# A nanobody against a DUF4097 domain protein

## The starting design

The starting design is a nanobody of 118 residues, modelled against a DUF4097 domain-containing protein from an Acidobacteriota bacterium. All structures and effects here are computational: each verdict comes from a prediction, not from an assay.

Target sequence, possibly one domain of the protein: MNGPITLTNIHNGHVEISSVGGEVVLNSVSGPLVSVTSTSGKIHYDGDFGTGGDYKLTSHTGDIEAIIPADASFDVIAKSMRGDVQNDFPLQPKKHITFVPEKGRSFVGTAGKAASSVLLRTVSGKIRLKKR

Starting binder: QVQLVESGGGLVQAGGSLRLSCAASRSISSIDLMGWYRQAPGKQRELVADITNGGSTKYADSVKGRFTIARDNAKNTAYLQMNSLKPEDTAVYYCNADSLAWPVDYLWGQGTQVTVSS

Modelled complex:
Amino acid sequence: MNGPITLTNIHNGHVEISSVGGEVVLNSVSGPLVSVTSTSGKIHYDGDFGTGGDYKLTSHTGDIEAIIPADASFDVIAKSMRGDVQNDFPLQPKKHITFVPEKGRSFVGTAGKAASSVLLRTVSGKIRLKKR
Amino acid sequence: QVQLVESGGGLVQAGGSLRLSCAASRSISSIDLMGWYRQAPGKQRELVADITNGGSTKYADSVKGRFTIARDNAKNTAYLQMNSLKPEDTAVYYCNADSLAWPVDYLWGQGTQVTVSS
Repeated sequence: MNGPITLTNIHNGHVEISSVGGEVVLNSVSGPLVSVTSTSGKIHYDGDFGTGGDYKLTSHTGDIEAIIPADASFDVIAKSMRGDVQNDFPLQPKKHITFVPEKGRSFVGTAGKAASSVLLRTVSGKIRLKKR
Repeated sequence: QVQLVESGGGLVQAGGSLRLSCAASRSISSIDLMGWYRQAPGKQRELVADITNGGSTKYADSVKGRFTIARDNAKNTAYLQMNSLKPEDTAVYYCNADSLAWPVDYLWGQGTQVTVSS
């Protein structure tokens, strides 16, 4: 897929998107499974990482931005292999860490009660986890 | 699981050269980034150079112009050519490989010692 993709107001969804170059925008998208893979397009998620969901946003060179309510509850693993990461959420550290995070390249931890599982990965892009 | 096997370290005089190799134990197409880090005694591990599957390279400022990283994707092997070596380059050099298919962990070699004498 090589063009912009926008999904809006999908709940209890099983969403799987593969894109090459177009921006992927998810507005109010939640469910047990949300998985986006992009080669170079930006991935923008404006939602809530709804309770019990599995959220995976992955790109090669594209930036990943997630705008989430301040009271959201999730476990997150975010890593850019080359790019900067920024995280607005106070994260509780996990008890067992199996790798040494590079400062500025990753953040890992729990926001709230760890209801949902979130994975944000890119090779070269930036990752931004922002409060709404 | 993929294992990383490093070779090419050793003792060398200042101004000399070494070539490090790092090979994955199996051919896989999912390695998105291979590279080298180094750690001197009492210091934090630092990036030396890396190279993407597509051939894009990045170097630490302290090694630009002296070190060259290359990759053979068919063999999942990375090479670090280190020229004009300085005593400050003395460290354990670690090969690293990472993939978008590996959400939490990524691979490290056991390290190879590079010692540069005056």

Numbering runs sequentially along each chain, with no antibody scheme. In the binder's CDR1, D32 hydrogen-bonds to target H60 and rests against M81 and V123, while L33 also meets M81. In CDR2, D50 forms a salt bridge with target R82, and S56 hydrogen-bonds to the same arginine.

CDR3 lies across the target's strands. Binder D98 pairs with target K79 and R121, and binder L100 nestles among target T58, H60, M81, R121, T122 and V123. Binder W102 and P103 make backbone hydrogen bonds to R121, and binder V104 and Y106 lean on target F99.

Each design is compared with the parent sequence, meaning the best one up to that point.

## CDR3 along the R121 strand

The first design carries S99E and D105H. Binder S99 only grazes target M81 and R121, and binder D105 grazes target T98. Predicted affinity comes out about level, so the parent sequence stays. The glutamate brushes M81 and the histidine settles against target F99. Backbone hydrogen bonds shift, and the binder loses its D32 bond to target H60 and its D98 bridge to target R121. Gains and losses may simply cancel.

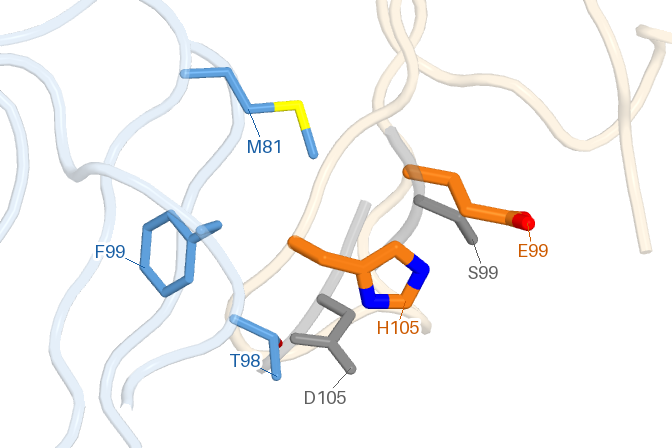
S99E and D105H near target M81, T98 and F99, with old side chains gray, new ones orange and target residues blue. These views use one predicted model apiece and draw its polar contacts as dashes; the discussion ignores those that don't recur across predictions.

The next replacements are P103R and D105N. The proline makes a backbone hydrogen bond to target R121, and the aspartate has only its faint contact with target T98. With this pair, the modelled complex seems more tightly bound, and both replacements enter the parent sequence. Binder R103 hydrogen-bonds to target S117, while N105 has no lasting contact. The arginine's reach, or the backbone freedom gained by removing proline, may help, but neither replacement is tested alone.

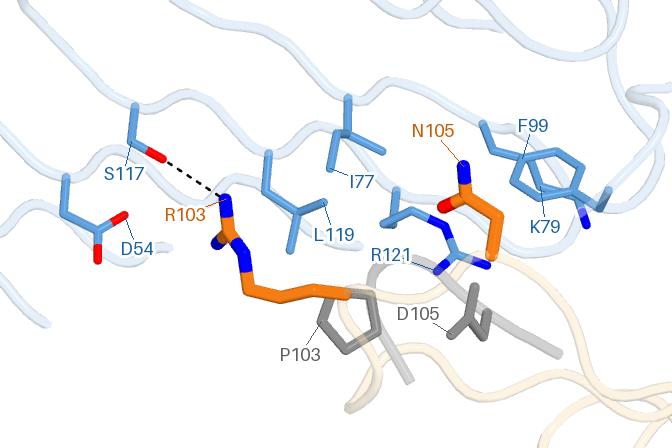
P103R and D105N with target I77, K79, S117, L119 and R121.

## Around target M81 and R82

K58Y and W102Q alter CDR2 and CDR3 together. Binder K58 lies against target R82, close to the like charge of target R105, and binder W102 makes a backbone hydrogen bond to target R121. The predicted effect is to reduce binding sharply. The design cannot be placed on the target with confidence, so any relief of charge repulsion goes unseen. The tryptophan may help shape CDR3, though that is conjecture.

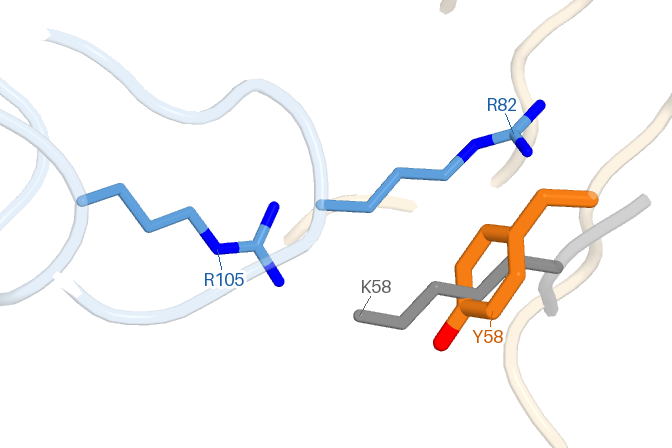
K58Y beside target R82 and R105.

The binder is next changed by D98F and Y106H. D98 bridges target K79 and R121 and touches M81, while Y106 rests on target F99. What follows for predicted binding is severe impairment, and no reliable complex emerges. Phenylalanine cannot pair with two positive side chains, which makes the lost aspartate a plausible cause, although the histidine may contribute.

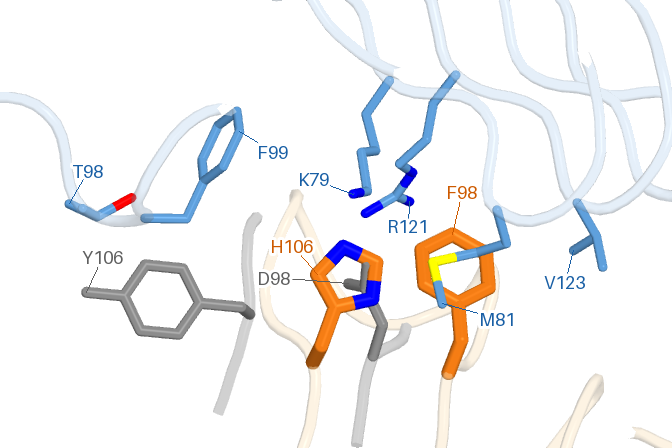
D98F and Y106H near target K79, M81, F99 and R121.

Another design combines D32Y and S99P. Binder D32 hydrogen-bonds to target H60 and contacts M81 and V123. In the current parent, binder S99 makes a backbone hydrogen bond to target R121. The computed call is that binding is far down, with the binder's position left uncertain. Tyrosine may be too large for the space by H60, and proline removes a backbone NH while constraining the loop.

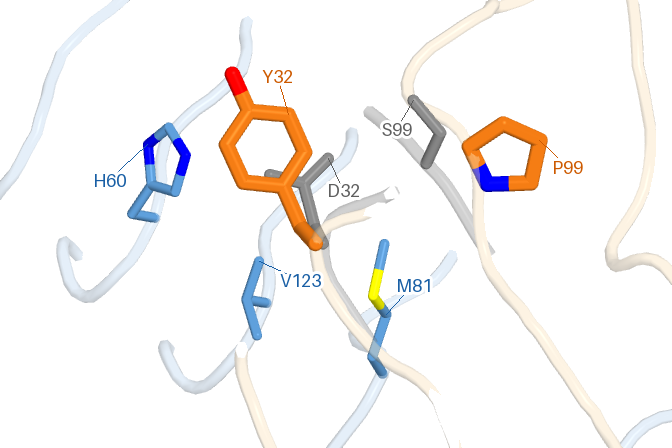
D32Y and S99P, laid onto the parent's pose, with target H60, M81 and V123.

L33W and S56Q replace a binder leucine that touches target M81 and a serine that hydrogen-bonds to target R82. Predicted affinity takes a large loss. The tryptophan still meets M81, but the glutamine only skims R82 and the hydrogen bonds are gone. A short serine probably fits this arginine better, and the bulky indole gains no new partner in return.

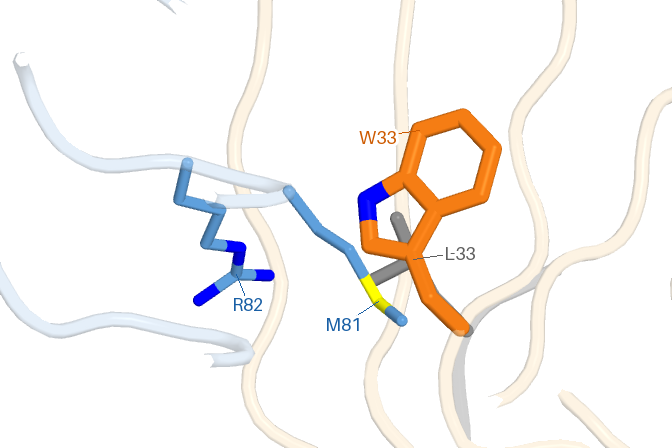
L33W beside target M81 and R82.

T52W and Y106V come next. Binder T52 sits at the fringe of target R82 and V123, and binder Y106 lies on target F99. With these replacements, the complex is predicted to be much more loosely bound, and its arrangement is unresolved. One possibility is that tryptophan crowds the neighbouring CDR2 contacts with R82, but the valine's share is unknown.

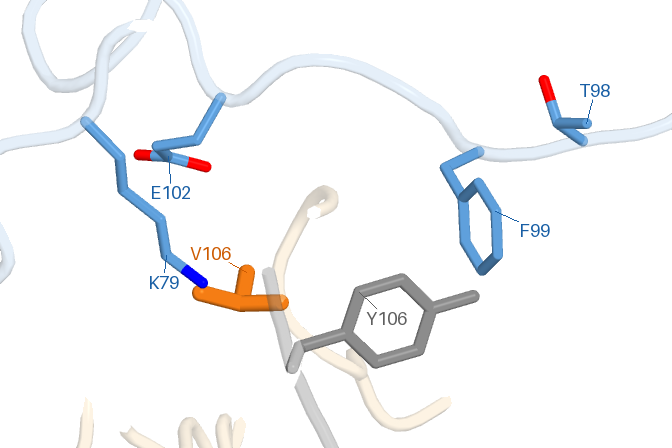
Y106V near target K79, T98, F99 and E102.

D50L and L100Y change the binder's salt bridge to target R82 and the leucine surrounded by target H60, M81, R121, T122 and V123. The design is expected to reduce binding greatly, and it yields no trustworthy structure of the complex. Either replacement could account for this: leucine cannot balance the arginine's charge, and tyrosine may overfill a site that already encloses leucine.

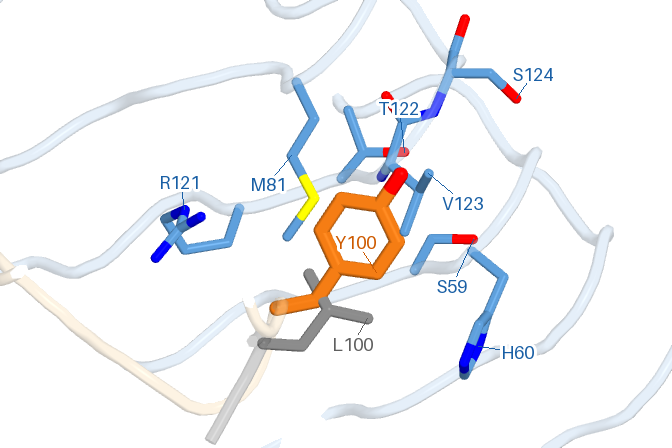
L100Y, laid onto the parent's pose, among target H60, M81, R121, T122 and V123.

## CDR3 near target K79 and F99

L33P and Y106G replace the binder residues resting on target M81 and F99, respectively. The modelled consequence is heavily impaired binding. The proline touches M81 and V123, but neighbouring binder D32 loses its contact with M81, and the glycine holds on to nothing. Proline may distort CDR1, while glycine gives up the F99 contact without supplying another.

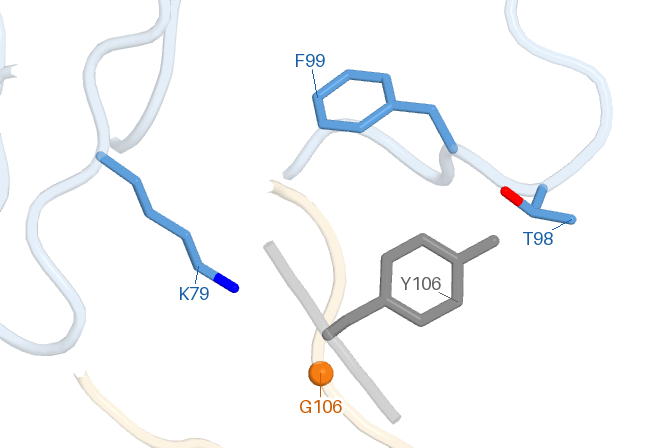
Y106G near target K79, T98 and F99.

D98E and S99Q lengthen two adjacent binder side chains. D98 pairs with target K79 and R121, and S99 makes its backbone bond to R121. Here the prediction puts binding well down, with no dependable placement of the binder. Glutamate keeps the charge, so the salt bridges may depend on aspartate's shorter reach. The similarly sized glutamate was tolerated at 99 in an earlier design, which points tentatively toward position 98.

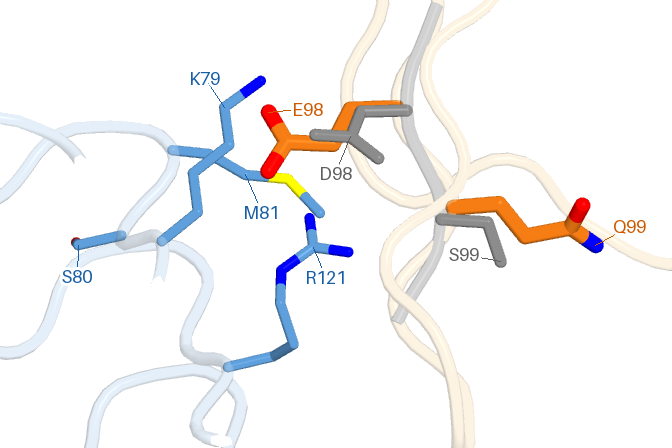
D98E and S99Q, laid onto the parent's pose, with target K79, S80, M81 and R121.

T52R and N105Y alter binder residues with little direct involvement. T52 is marginally in touch with target R82 and V123, and N105 has no consistent partner. Predicted affinity drops steeply, and the model settles on no convincing complex. Arginine at 52 could repel target R82, but the contacts available do not explain the result.

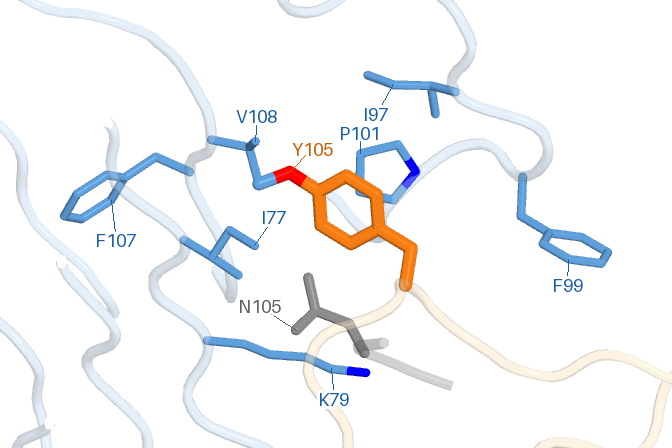
N105Y near target I77, K79, I97, F99 and V108.

The following design carries V104L and Y106D. In the parent sequence, binder V104 has no stable target contact, and binder Y106 leans on target F99. With these two, the modelled complex seems far more tightly bound, and both are carried forward. Binder L104 fits against target I77, K79 and V108 and makes a backbone hydrogen bond to K79. Binder D106 forms a salt bridge with that lysine, and binder R103 gains a backbone bond to target R121.

Leucine's extra length probably reaches a hydrophobic patch that valine misses, while aspartate complements the lysine's charge. The credit belongs to the pair, which also shows that position 106 need not be aromatic.

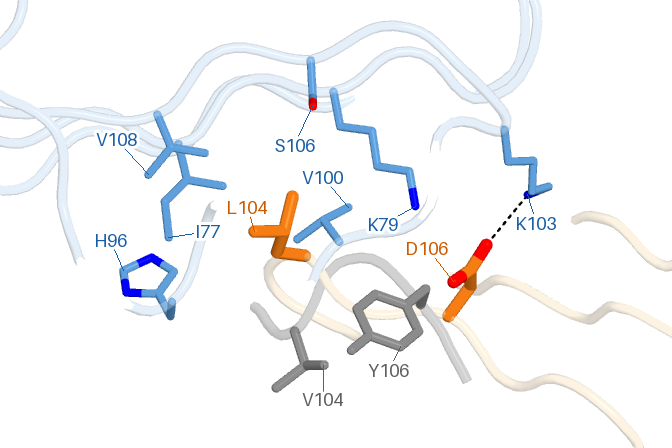
V104L and Y106D with target I77, K79 and V108.

## The M81, R82 and K79 contacts

L33V and D106E are applied to this new parent. Binder L33 now touches both target M81 and R82, and binder D106 pairs with target K79. The predicted effect is a large reduction in binding. Glutamate keeps the salt bridge, but valine reaches only M81, and binder D32 loses its hydrogen bond to target H60. The shorter side chain may unsettle CDR1, although a cost from the longer acid cannot be excluded.

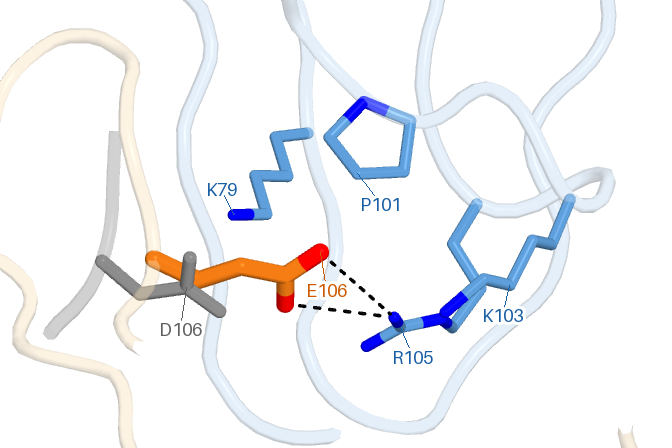
D106E near target K79, P101, K103 and R105.

The binder is then changed by L33E and S99F. L33 contacts target M81 and R82, while S99 lies just within reach of target M81 and R121. Computed binding suffers badly, and no credible docking results. A carboxylate is probably a poor neighbour for methionine, even with an arginine nearby, and phenylalanine may crowd the same area.

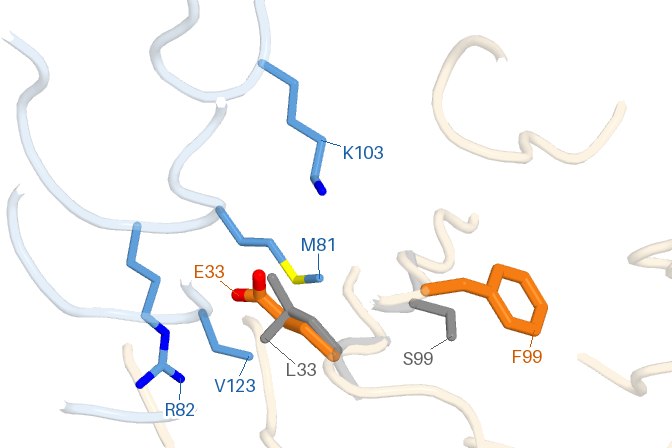
L33E and S99F, laid onto the parent's pose, near target M81, R82 and V123.

L33Q and L104I replace two binder leucines. L33 meets target M81 and R82, and L104 covers target I77, K79 and V108, with a backbone bond to K79. The call from the model is that binding is much weaker. Glutamine retains only M81, and binder D32 lets go of target H60 and V123. Isoleucine touches target I77 and I97 but loses K79 and V108, and the backbone bond from binder R103 to target R121 disappears. Both loops are disturbed, suggesting that leucine's shape matters at one or both sites.

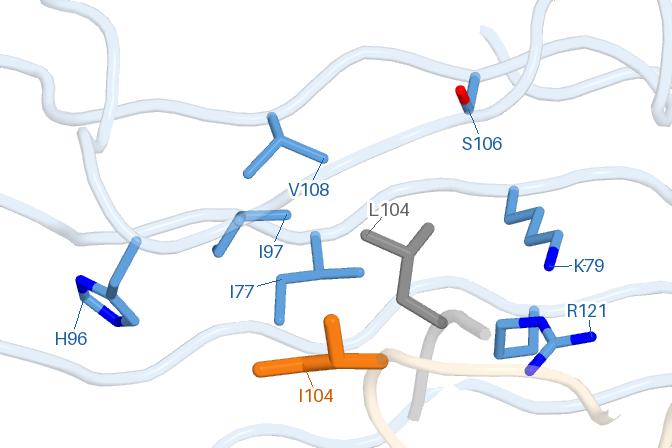
L104I near target I77, K79, I97, V108 and R121.

D50E and N96F change the binder aspartate paired with target R82 and an asparagine with no persistent target contact. Predicted affinity falls a long way, and the binding geometry is uncertain. The longer acid may misalign the salt bridge, or phenylalanine may disrupt the base of CDR3.

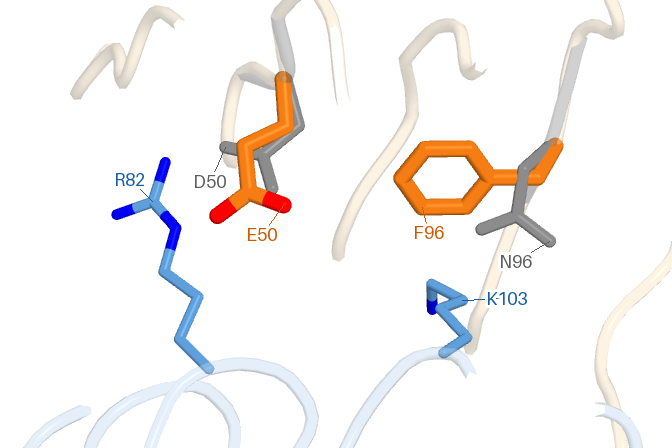
D50E and N96F, laid onto the parent's pose, with target R82 and K103.

## What the target wants from a binder

The best design carries P103R, V104L, D105N and Y106D. Its interface is modelled with confidence, and it is predicted to bind far better than the starting design.

Best sequence: QVQLVESGGGLVQAGGSLRLSCAASRSISSIDLMGWYRQAPGKQRELVADITNGGSTKYADSVKGRFTIARDNAKNTAYLQMNSLKPEDTAVYYCNADSLAWRLNDLWGQGTQVTVSS

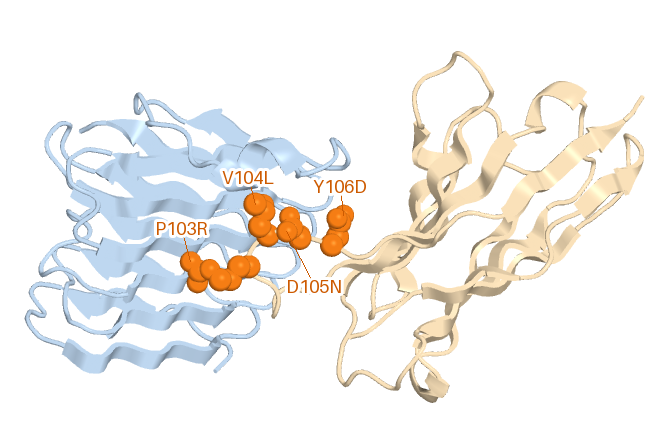
The whole final complex, with the target pale blue, the binder pale orange and side chains that differ from the start as orange spheres.

The predictions favor short acidic side chains facing the target's positive charges: binder D50 at R82, D98 between K79 and R121, and D106 at K79. Every design with glutamate at one of these positions fares much worse, though each also carries a second replacement.

They also favor leucine at the nonpolar contacts. Binder L33 sits against target M81 and R82, L100 fills the site around H60, M81 and V123, and L104 covers I77 and V108. Small polar residues complete the fit, with binder D32 bonding to target H60 and S56 to R82. CDR3 backbone hydrogen bonds from positions 102 to 104 secure the loop to target R121 and K79, and in the best design binder R103 also rests on target I77.

The predictions argue against bulky residues around target M81 and R82, proline at binder positions 33 or 99, and swaps assumed safe because the chemistry is similar. Since all replacements come in pairs, these preferences remain inferences about individual positions.